Minibinder variants against a Tautonia beta-lactamase hydrolase-like protein

The target is a beta-lactamase hydrolase-like protein from Tautonia.

Target sequence: MNRKTVRPNLEIADQPTSEEILGLKAEGFTAVVNLRRPGEPDQPMDPAAEAEVARQAGLDYLSVPVGGEPLGAPQISSVCDLIDRHPDGKVLIHCKQGGRAAGLALLHLARVEGWPAGEVVERGRALGLELPPPVRALIEHALGR

Starting binder sequence: SYLEELEEKLSEEERRLLKRIREKYPDFEGAYSRAFRLMKNSPSPEERETAKRIIEKMNEVLASQ

Predicted complex (target, then binder):
């Protein structure tokens, strides 16, 4: 798993294996957010199967597929609400390669830390979160840019 | 842009439709949302199918991330 720490309580990654999920609670994680769509290429564990592994690991789990429909406030709010429910634990947001996860993490930070919309991409870059161009466009549209 | 790069890999029919969409919705998410609505609601069966193929390729771009 290629993980990046965005905040002490928030990390992003590519897709973890089942074994990696089973180990997350020992590292202080309390929740997993999966942004992959069911049926994406190279997906050995779909969101329903991953949810069962997370349950076995004692983790909260949220599936918010990105890319099967336009990204809007309900999807963004679901991710933000899950993070807000875990103030005393670590949340992992993942997708295939971490790009979509970085985008959603930045949208969450912009909301909770009050970032001006025009600074989100640059502040993400300063954190080491360079958004792939299609994710950048997705995020900028969500910010009304 | 990455949309221009995507357009180079589209069929002529798909490219023509996407360019028309981008005249009003130049960014990725706006173009995605418009193509999605056309796939569902266009009165033209041919346009619905063309929009579906565009959506499938845009989904691949997002899914690779």
């Amino acid at each position: 798993m290629n993980r990046k720490t965005v905040r002490p309580n928030l990390e992003i990654a590519d897709q973890p294996t089942s074994e990696e999920i089973l180990g997350l609670k020992a590292e202080g994680f309390t929740a997993v957010v999966n942004l992959r769509r069911p049926g994406e290429p190279d997906q050995p564990m779909d969101p329903a199967a991953e949810a069962e592994v997370a349950r076995q690991a004692g983790l909260d789990y949220l599936s918010v597929p990105v890319g099967g429909e336009p990204l809007g406030a309900p999807q963004i709010s679901s991710v933000c609400d899950l993070i807000d429910r875990h103030p005393d634990g670590k949340v992992l947001i993942h997708c295939k390669q971490g790009g979509r996860a970085a985008g959603l993490a930045l949208l969450h930070l912009a909301r909770v830390e009050g970032w001006p919309a025009g600074e989100v991409v640059e502040r993400g870059r300063a954190l080491g979160l360079e958004l792939p161009p299609p994710v950048r466009a997705l995020i900028e549209h969500a910010l009304g840019r | 842009s990455y949309l221009e790069e995507l357009e180079e890999k589209l069929s002529e029919e798909e490219r023509r439709l996407l360019k028309r969409i981008r005249e009003k919705y130049p960014d990725f998410e706006g173009a995605y949302s418009r193509a999605f609505r056309l796939m569902k609601n266009s009165p033209s069966p041919e346009e619905r199918e063309t929009a579906k193929r565009i959506i499938e390729k845009m989904n691949e771009v997002l899914a690779s991330q």

All structures and outcomes here are computed, so a prediction rather than an experiment decides how each variant fares.

The first variant, L62M, ranks lower than the starting design, which stays the parent. In helix 4, binder Leu62 lies against target Gly67, and its backbone hydrogen-bonds to target Arg100. Methionine is also nonpolar, though longer and more flexible. The variant cannot be placed reliably on the target, so its contacts offer no explanation.

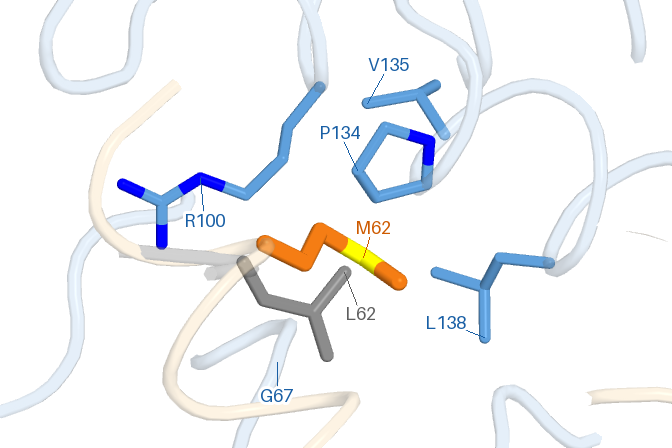
L62M near target Gly67, Arg100 and Leu138, with the old side chain in gray, the new one in orange and target residues in blue. Throughout, dashed lines are the polar contacts of just the one model drawn; the discussion ignores those that don't recur across predictions.

Y32N together with A63Y is predicted to impair binding. The parent's Tyr32, in helix 3, hydrogen-bonds to the backbone of target Gly67 and rests on Glu69 and Pro70. Its Ala63 touches target Glu40 and makes a backbone hydrogen bond to Arg100. The variant's pose is uncertain, and either the ring removed at 32 or the bulk added at 63 could be responsible.

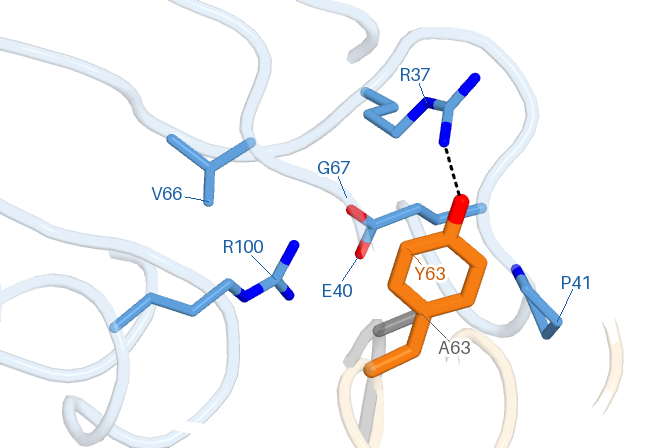
A63Y among target Arg37, Glu40, Pro41 and Arg100.

Pairing E29L with A63E gives a predicted loss. Binder Glu29, in helix 3, contacts target Pro70, Leu138 and His141 and hydrogen-bonds to the Leu71 backbone. A leucine side chain cannot form hydrogen bonds, and glutamate at 63 would bring a negative charge near target Glu40. Without a dependable pose, both remain possible causes.

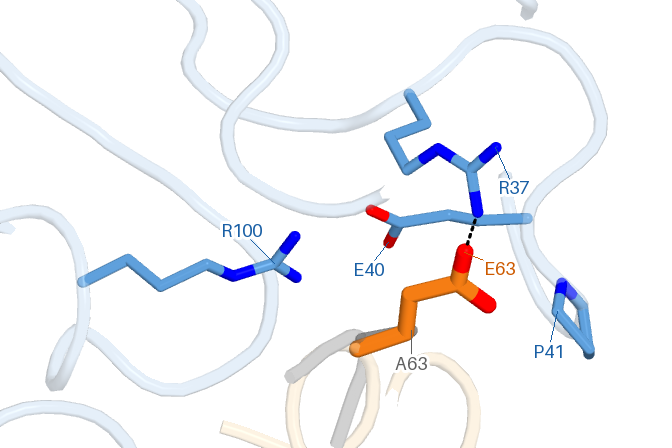
A63E beside target Arg37, Glu40, Pro41 and Arg100.

The variant with Y2D and E29K is less likely to bind, by the model, and its placement is unresolved. Binder Tyr2, in helix 1, covers target Pro133 and Pro134, a nonpolar surface that probably suits aspartate poorly. Lysine reverses the charge at 29, and the two effects cannot be separated.

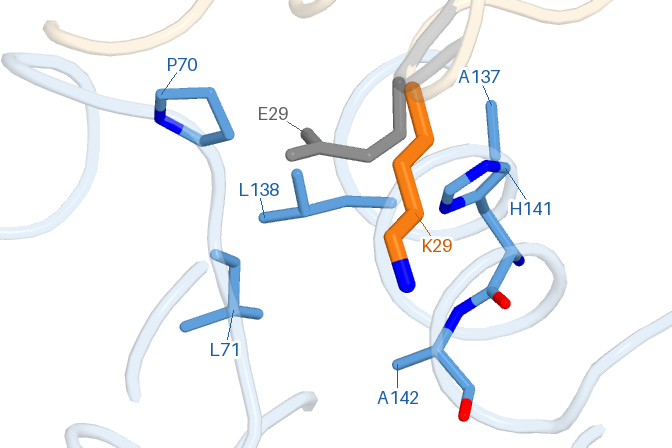
E29K laid onto the parent's pose, near target Pro70, Leu71, Leu138 and His141.

L62F ranks lower than the parent. A rigid aromatic ring may fit poorly where the binder's leucine meets target Gly67, which offers only backbone to lean on. No trustworthy pose is available to confirm this.

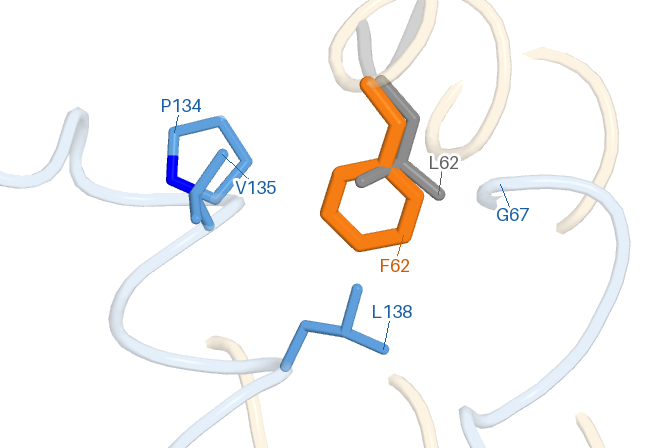
L62F with target Gly67, Pro134, Val135 and Leu138.

Y32L is predicted to be deleterious, and the binder finds no well-defined position. Leucine keeps position 32 hydrophobic but has neither a hydroxyl for the backbone of target Gly67 nor a flat ring for Pro70. The earlier loss with asparagine is consistent with a preference for tyrosine, although that variant carries a second swap.

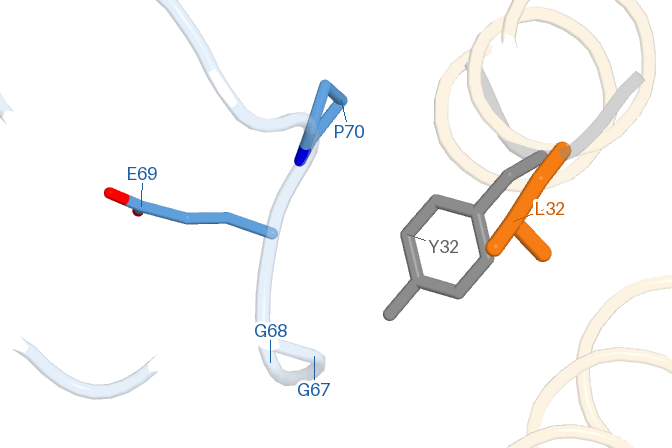
Y32L laid onto the parent's pose, beside target Gly67, Gly68, Glu69 and Pro70.

Q65R brings a large predicted loss. Gln65, the binder's last residue, makes backbone-to-backbone hydrogen bonds with target Gln97, Gly98 and Gly99 and sits against Pro132, Pro134 and Val135. The variant has no reliable pose. A positive charge may be unwelcome on this nonpolar patch, close to target Arg100.

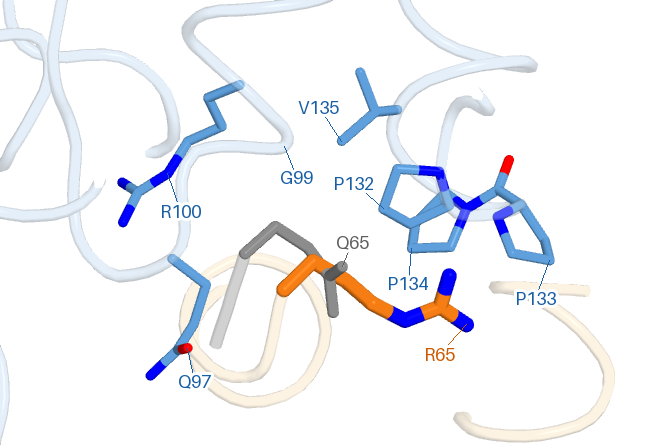
Q65R laid onto the parent's pose, near target Gln97, Arg100, Pro132 and Pro134.

With Y2M and L62D, the design ranks far lower and cannot be positioned with confidence. Methionine at 2 could still offer a nonpolar surface to target Pro133 and Pro134, whereas aspartate at 62 puts a charge where leucine meets target Gly67. Chemistry points to the aspartate, but this pair does not isolate it.

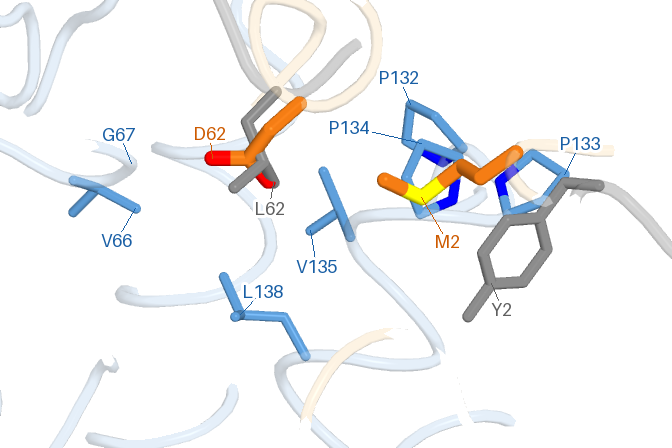
L62D and Y2M laid onto the parent's pose, with target Gly67, Pro133, Pro134 and Leu138.

F28W combined with Q65Y is predicted to improve binding, and this variant becomes the parent. In helix 3, binder Trp28 contacts target Pro134 and Ala137, as phenylalanine does. Binder Tyr65 keeps the backbone bonds to target Gln97, Gly98 and Gly99 and the contacts with Pro132 and Pro134, but leaves Val135. Nearby, binder Val61 comes away from target Pro134, and binder Leu62 trades its hydrogen bond to target Arg100 for a packing contact. The larger aromatic side chains may cover the prolines better, though neither swap can take the credit alone.

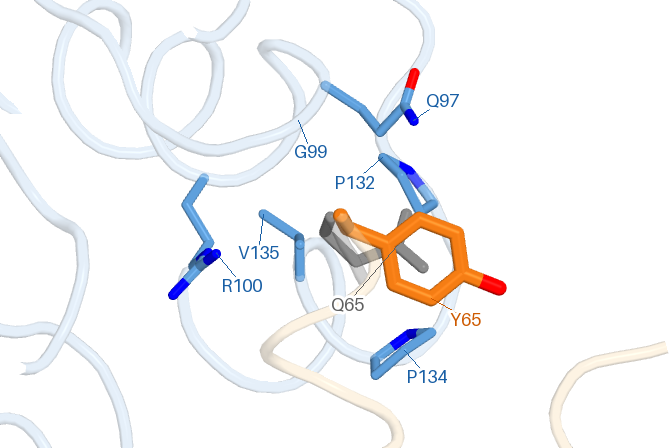
Q65Y with target Gln97, Gly99, Pro132, Pro134 and Val135.

On the new parent, Y2L is predicted to be neutral and is not carried forward. Leucine touches target Pro133 and Pro134 just as tyrosine does, which suggests that a nonpolar side chain is enough here, without a ring or hydroxyl.

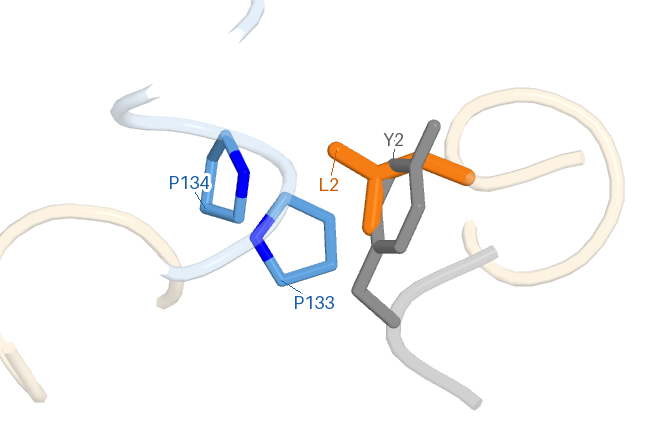
Y2L beside target Pro133 and Pro134, with the parent laid onto the variant's pose.

D27L plus F36Y is predicted to impair binding severely. Binder Asp27, in a loop, only grazes target Ala137 and His141, while binder Phe36, in helix 3, rests on target Glu69 and Pro70. Neither replacement holds a consistent contact. Binder Leu62 gains target Pro134, but binder Tyr32 loses the hydrogen bonds it makes in this parent to the backbone of target Gly68 and Glu69. A looser hold on that target loop may explain the loss, whichever swap causes it.

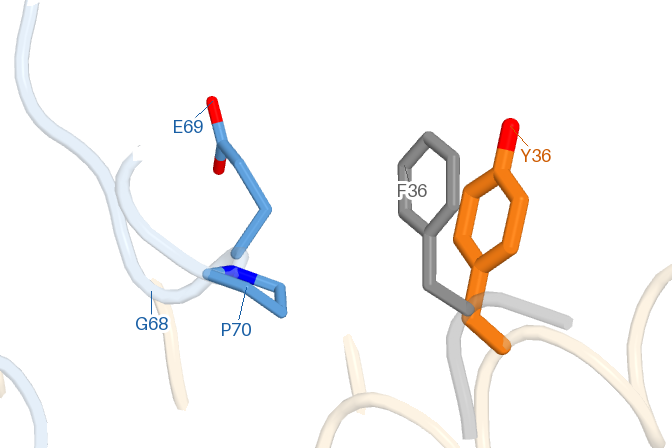
F36Y near target Gly68, Glu69 and Pro70.

L62D alone ranks far lower, with no dependable pose. In the parent, Leu62 is nestled against target Val66, Arg100 and Leu138. Burying a short, charged side chain there is probably costly, even with an arginine close by. This supports the suspicion about aspartate in the earlier pair.

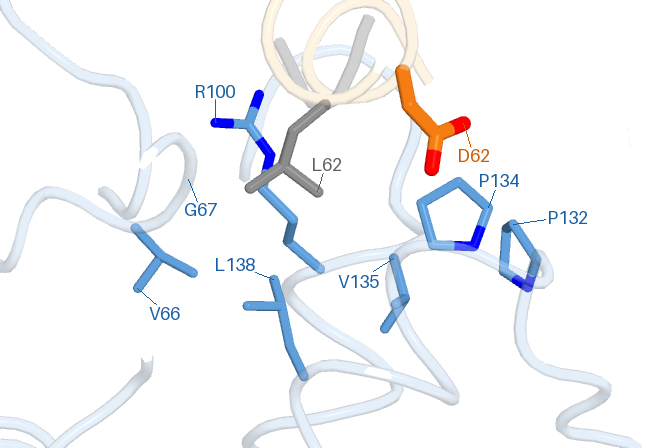
L62D among target Val66, Arg100, Val135 and Leu138.

E29Q gives a predicted loss. Glutamine stays against target Leu138 and His141, but the hydrogen bond that the binder's glutamate makes to the backbone of target Leu71 is gone. The swap seems to give up a polar contact without adding any nonpolar surface in return.

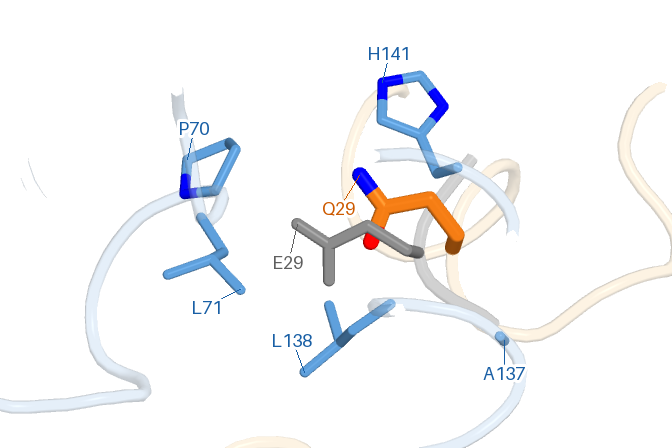
E29Q with target Leu71, Leu138 and His141.

L62M, now alongside Trp28 and Tyr65, ranks higher and becomes the parent. Where leucine touches target Val66, Arg100 and Leu138, methionine touches Arg100, Pro134 and Leu138, and its backbone hydrogen-bonds to Arg100. Binder Tyr65 also picks up target Val135. The same swap is a predicted loss in the starting design, so its value depends on context. The swaps at 28 and 65 may seat the binder so that a flexible chain can reach further across this nonpolar site.

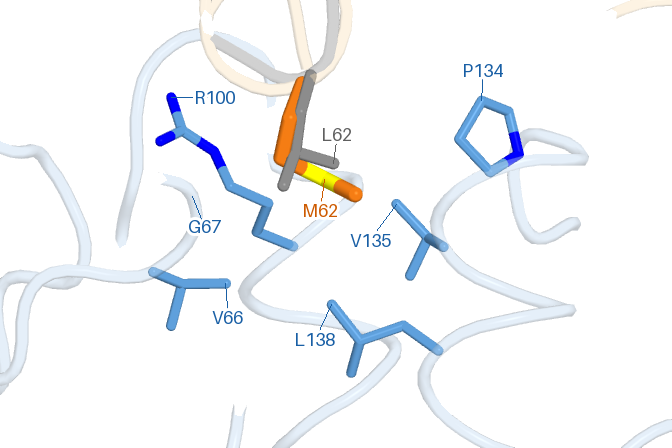
L62M among target Val66, Arg100, Pro134 and Leu138.

The variant with M62E and A63Q is much less likely to bind, by the model, and has no settled placement. Glutamate would put a charge where binder Met62 meets target Pro134 and Leu138, echoing the aspartate variants. Glutamine may also crowd the spot where binder Ala63 meets target Glu40, so the loss cannot be assigned to one swap.

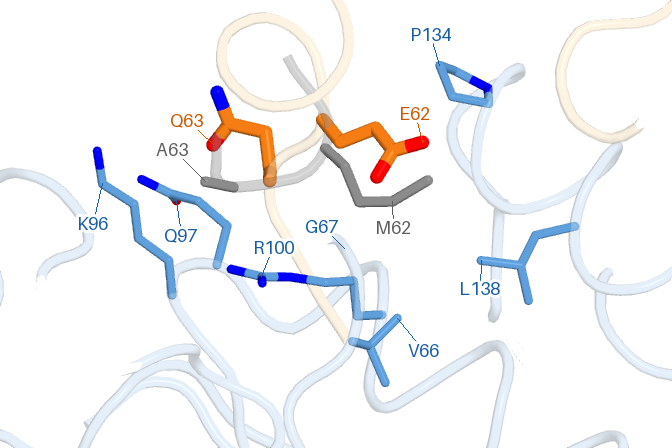
M62E and A63Q laid onto the parent's pose, near target Gln97, Arg100, Pro134 and Leu138.

E29M is predicted to be beneficial and is carried forward. In this parent, Glu29 contacts target Ala137, Leu138 and His141; methionine keeps these and adds Pro70. Binder Trp28 gains contact with target Gly68 and Ala137 and a hydrogen bond to the Gly68 backbone. Meanwhile, binder Tyr32 loses its bonds to target Gly68 and Glu69 and its contact with Pro70. A long nonpolar chain plausibly suits this largely hydrophobic site, though the rearrangement around it may contribute too. Leucine at 29 appears only with A63E in an earlier background, so that loss says little about nonpolar residues here.

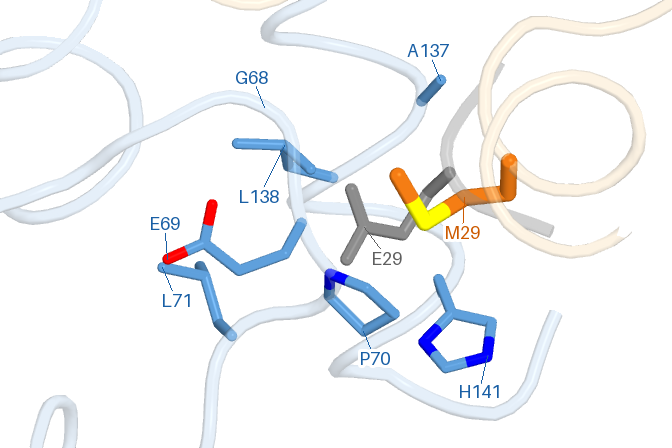
E29M with target Pro70, Ala137, Leu138 and His141.

Y65Q, a return to the starting residue, ranks far lower. Glutamine keeps the backbone bonds to target Gln97, Gly98 and Gly99 and still touches Pro132, Pro134 and Val135. Elsewhere, binder Val61 regains target Pro134 and binder Trp28 stops packing against target Gly68. These small shifts hardly explain so large a drop, but the single swap shows that tyrosine matters in this parent, perhaps because its ring covers the prolines more fully.

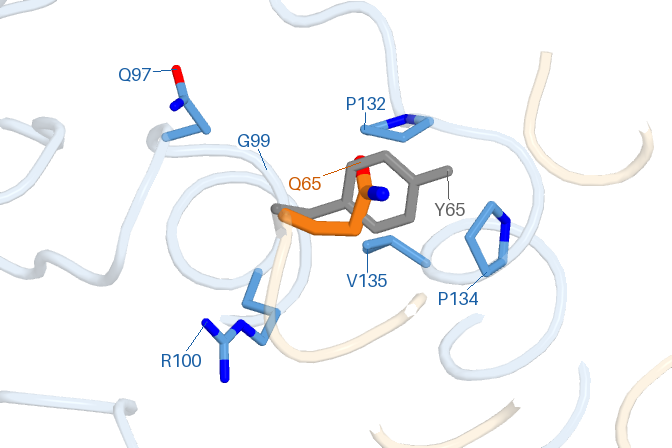
Y65Q beside target Gln97, Gly99, Pro132, Pro134 and Val135.

Y65E is predicted to be strongly deleterious. The backbone bonds survive, as do the contacts with target Pro132 and Val135, but glutamate loses Pro134, and binder Trp28 again loses its packing against target Gly68. As with arginine and glutamine, a flexible polar side chain seems a poor match for this patch.

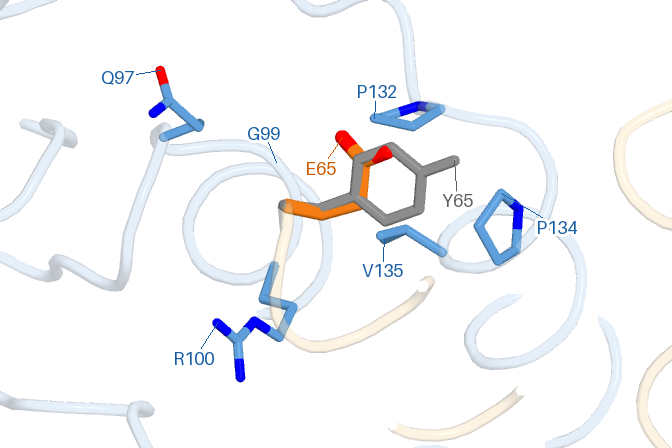
Y65E beside target Gln97, Gly99, Pro132, Pro134 and Val135.

The best design overall carries F28W, E29M, L62M and Q65Y. It ranks far higher than the start, and its interface is predicted with confidence.

Final binder sequence: SYLEELEEKLSEEERRLLKRIREKYPDWMGAYSRAFRLMKNSPSPEERETAKRIIEKMNEVMASY

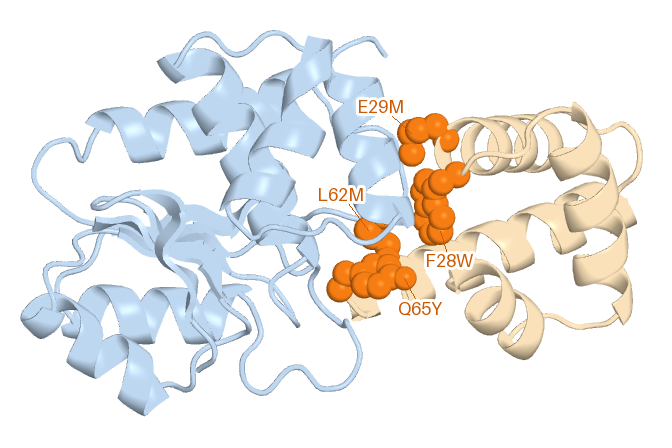
The whole final complex, with the target in pale blue, the binder in pale orange and the side chains that differ from the start as orange spheres.

Against this target, the predictions favor a binder that covers the nonpolar surface formed by Pro132, Pro133, Pro134, Val135, Ala137 and Leu138 while hydrogen-bonding to the backbone of neighboring loops. At binder position 65 they favor tyrosine, with its main chain bonded to target Gln97, Gly98 and Gly99; those bonds persist in much lower-ranked variants, so the side chain counts as well. At binder position 62 they favor methionine once Trp28 and Tyr65 are present, and in the final complex it reaches target Gly67, Gly68, Arg100, Pro134, Val135 and Leu138. Methionine is also preferred at binder position 29, where it spans target Pro70 and the helix bearing Leu138 and His141.

Binder Trp28 links target Gly68 to Pro134 and Ala137, although its own contribution is never isolated, and binder Asn59, never varied, also hydrogen-bonds to the Gly68 backbone. Tyrosine remains the best residue tried at binder position 32, beside target Gly68 and Glu69, while position 2 accepts either tyrosine or leucine. Keeping the binder's Ala63 small and its Asp27 and Phe36 unchanged is prudent, though that evidence comes only from paired swaps. The predictions disfavor acidic residues at 62, phenylalanine there in the starting background, glutamine at 29, and arginine, glutamate or glutamine at 65. They also suggest that a conservative swap that ranks lower once is worth revisiting after the surrounding interface changes.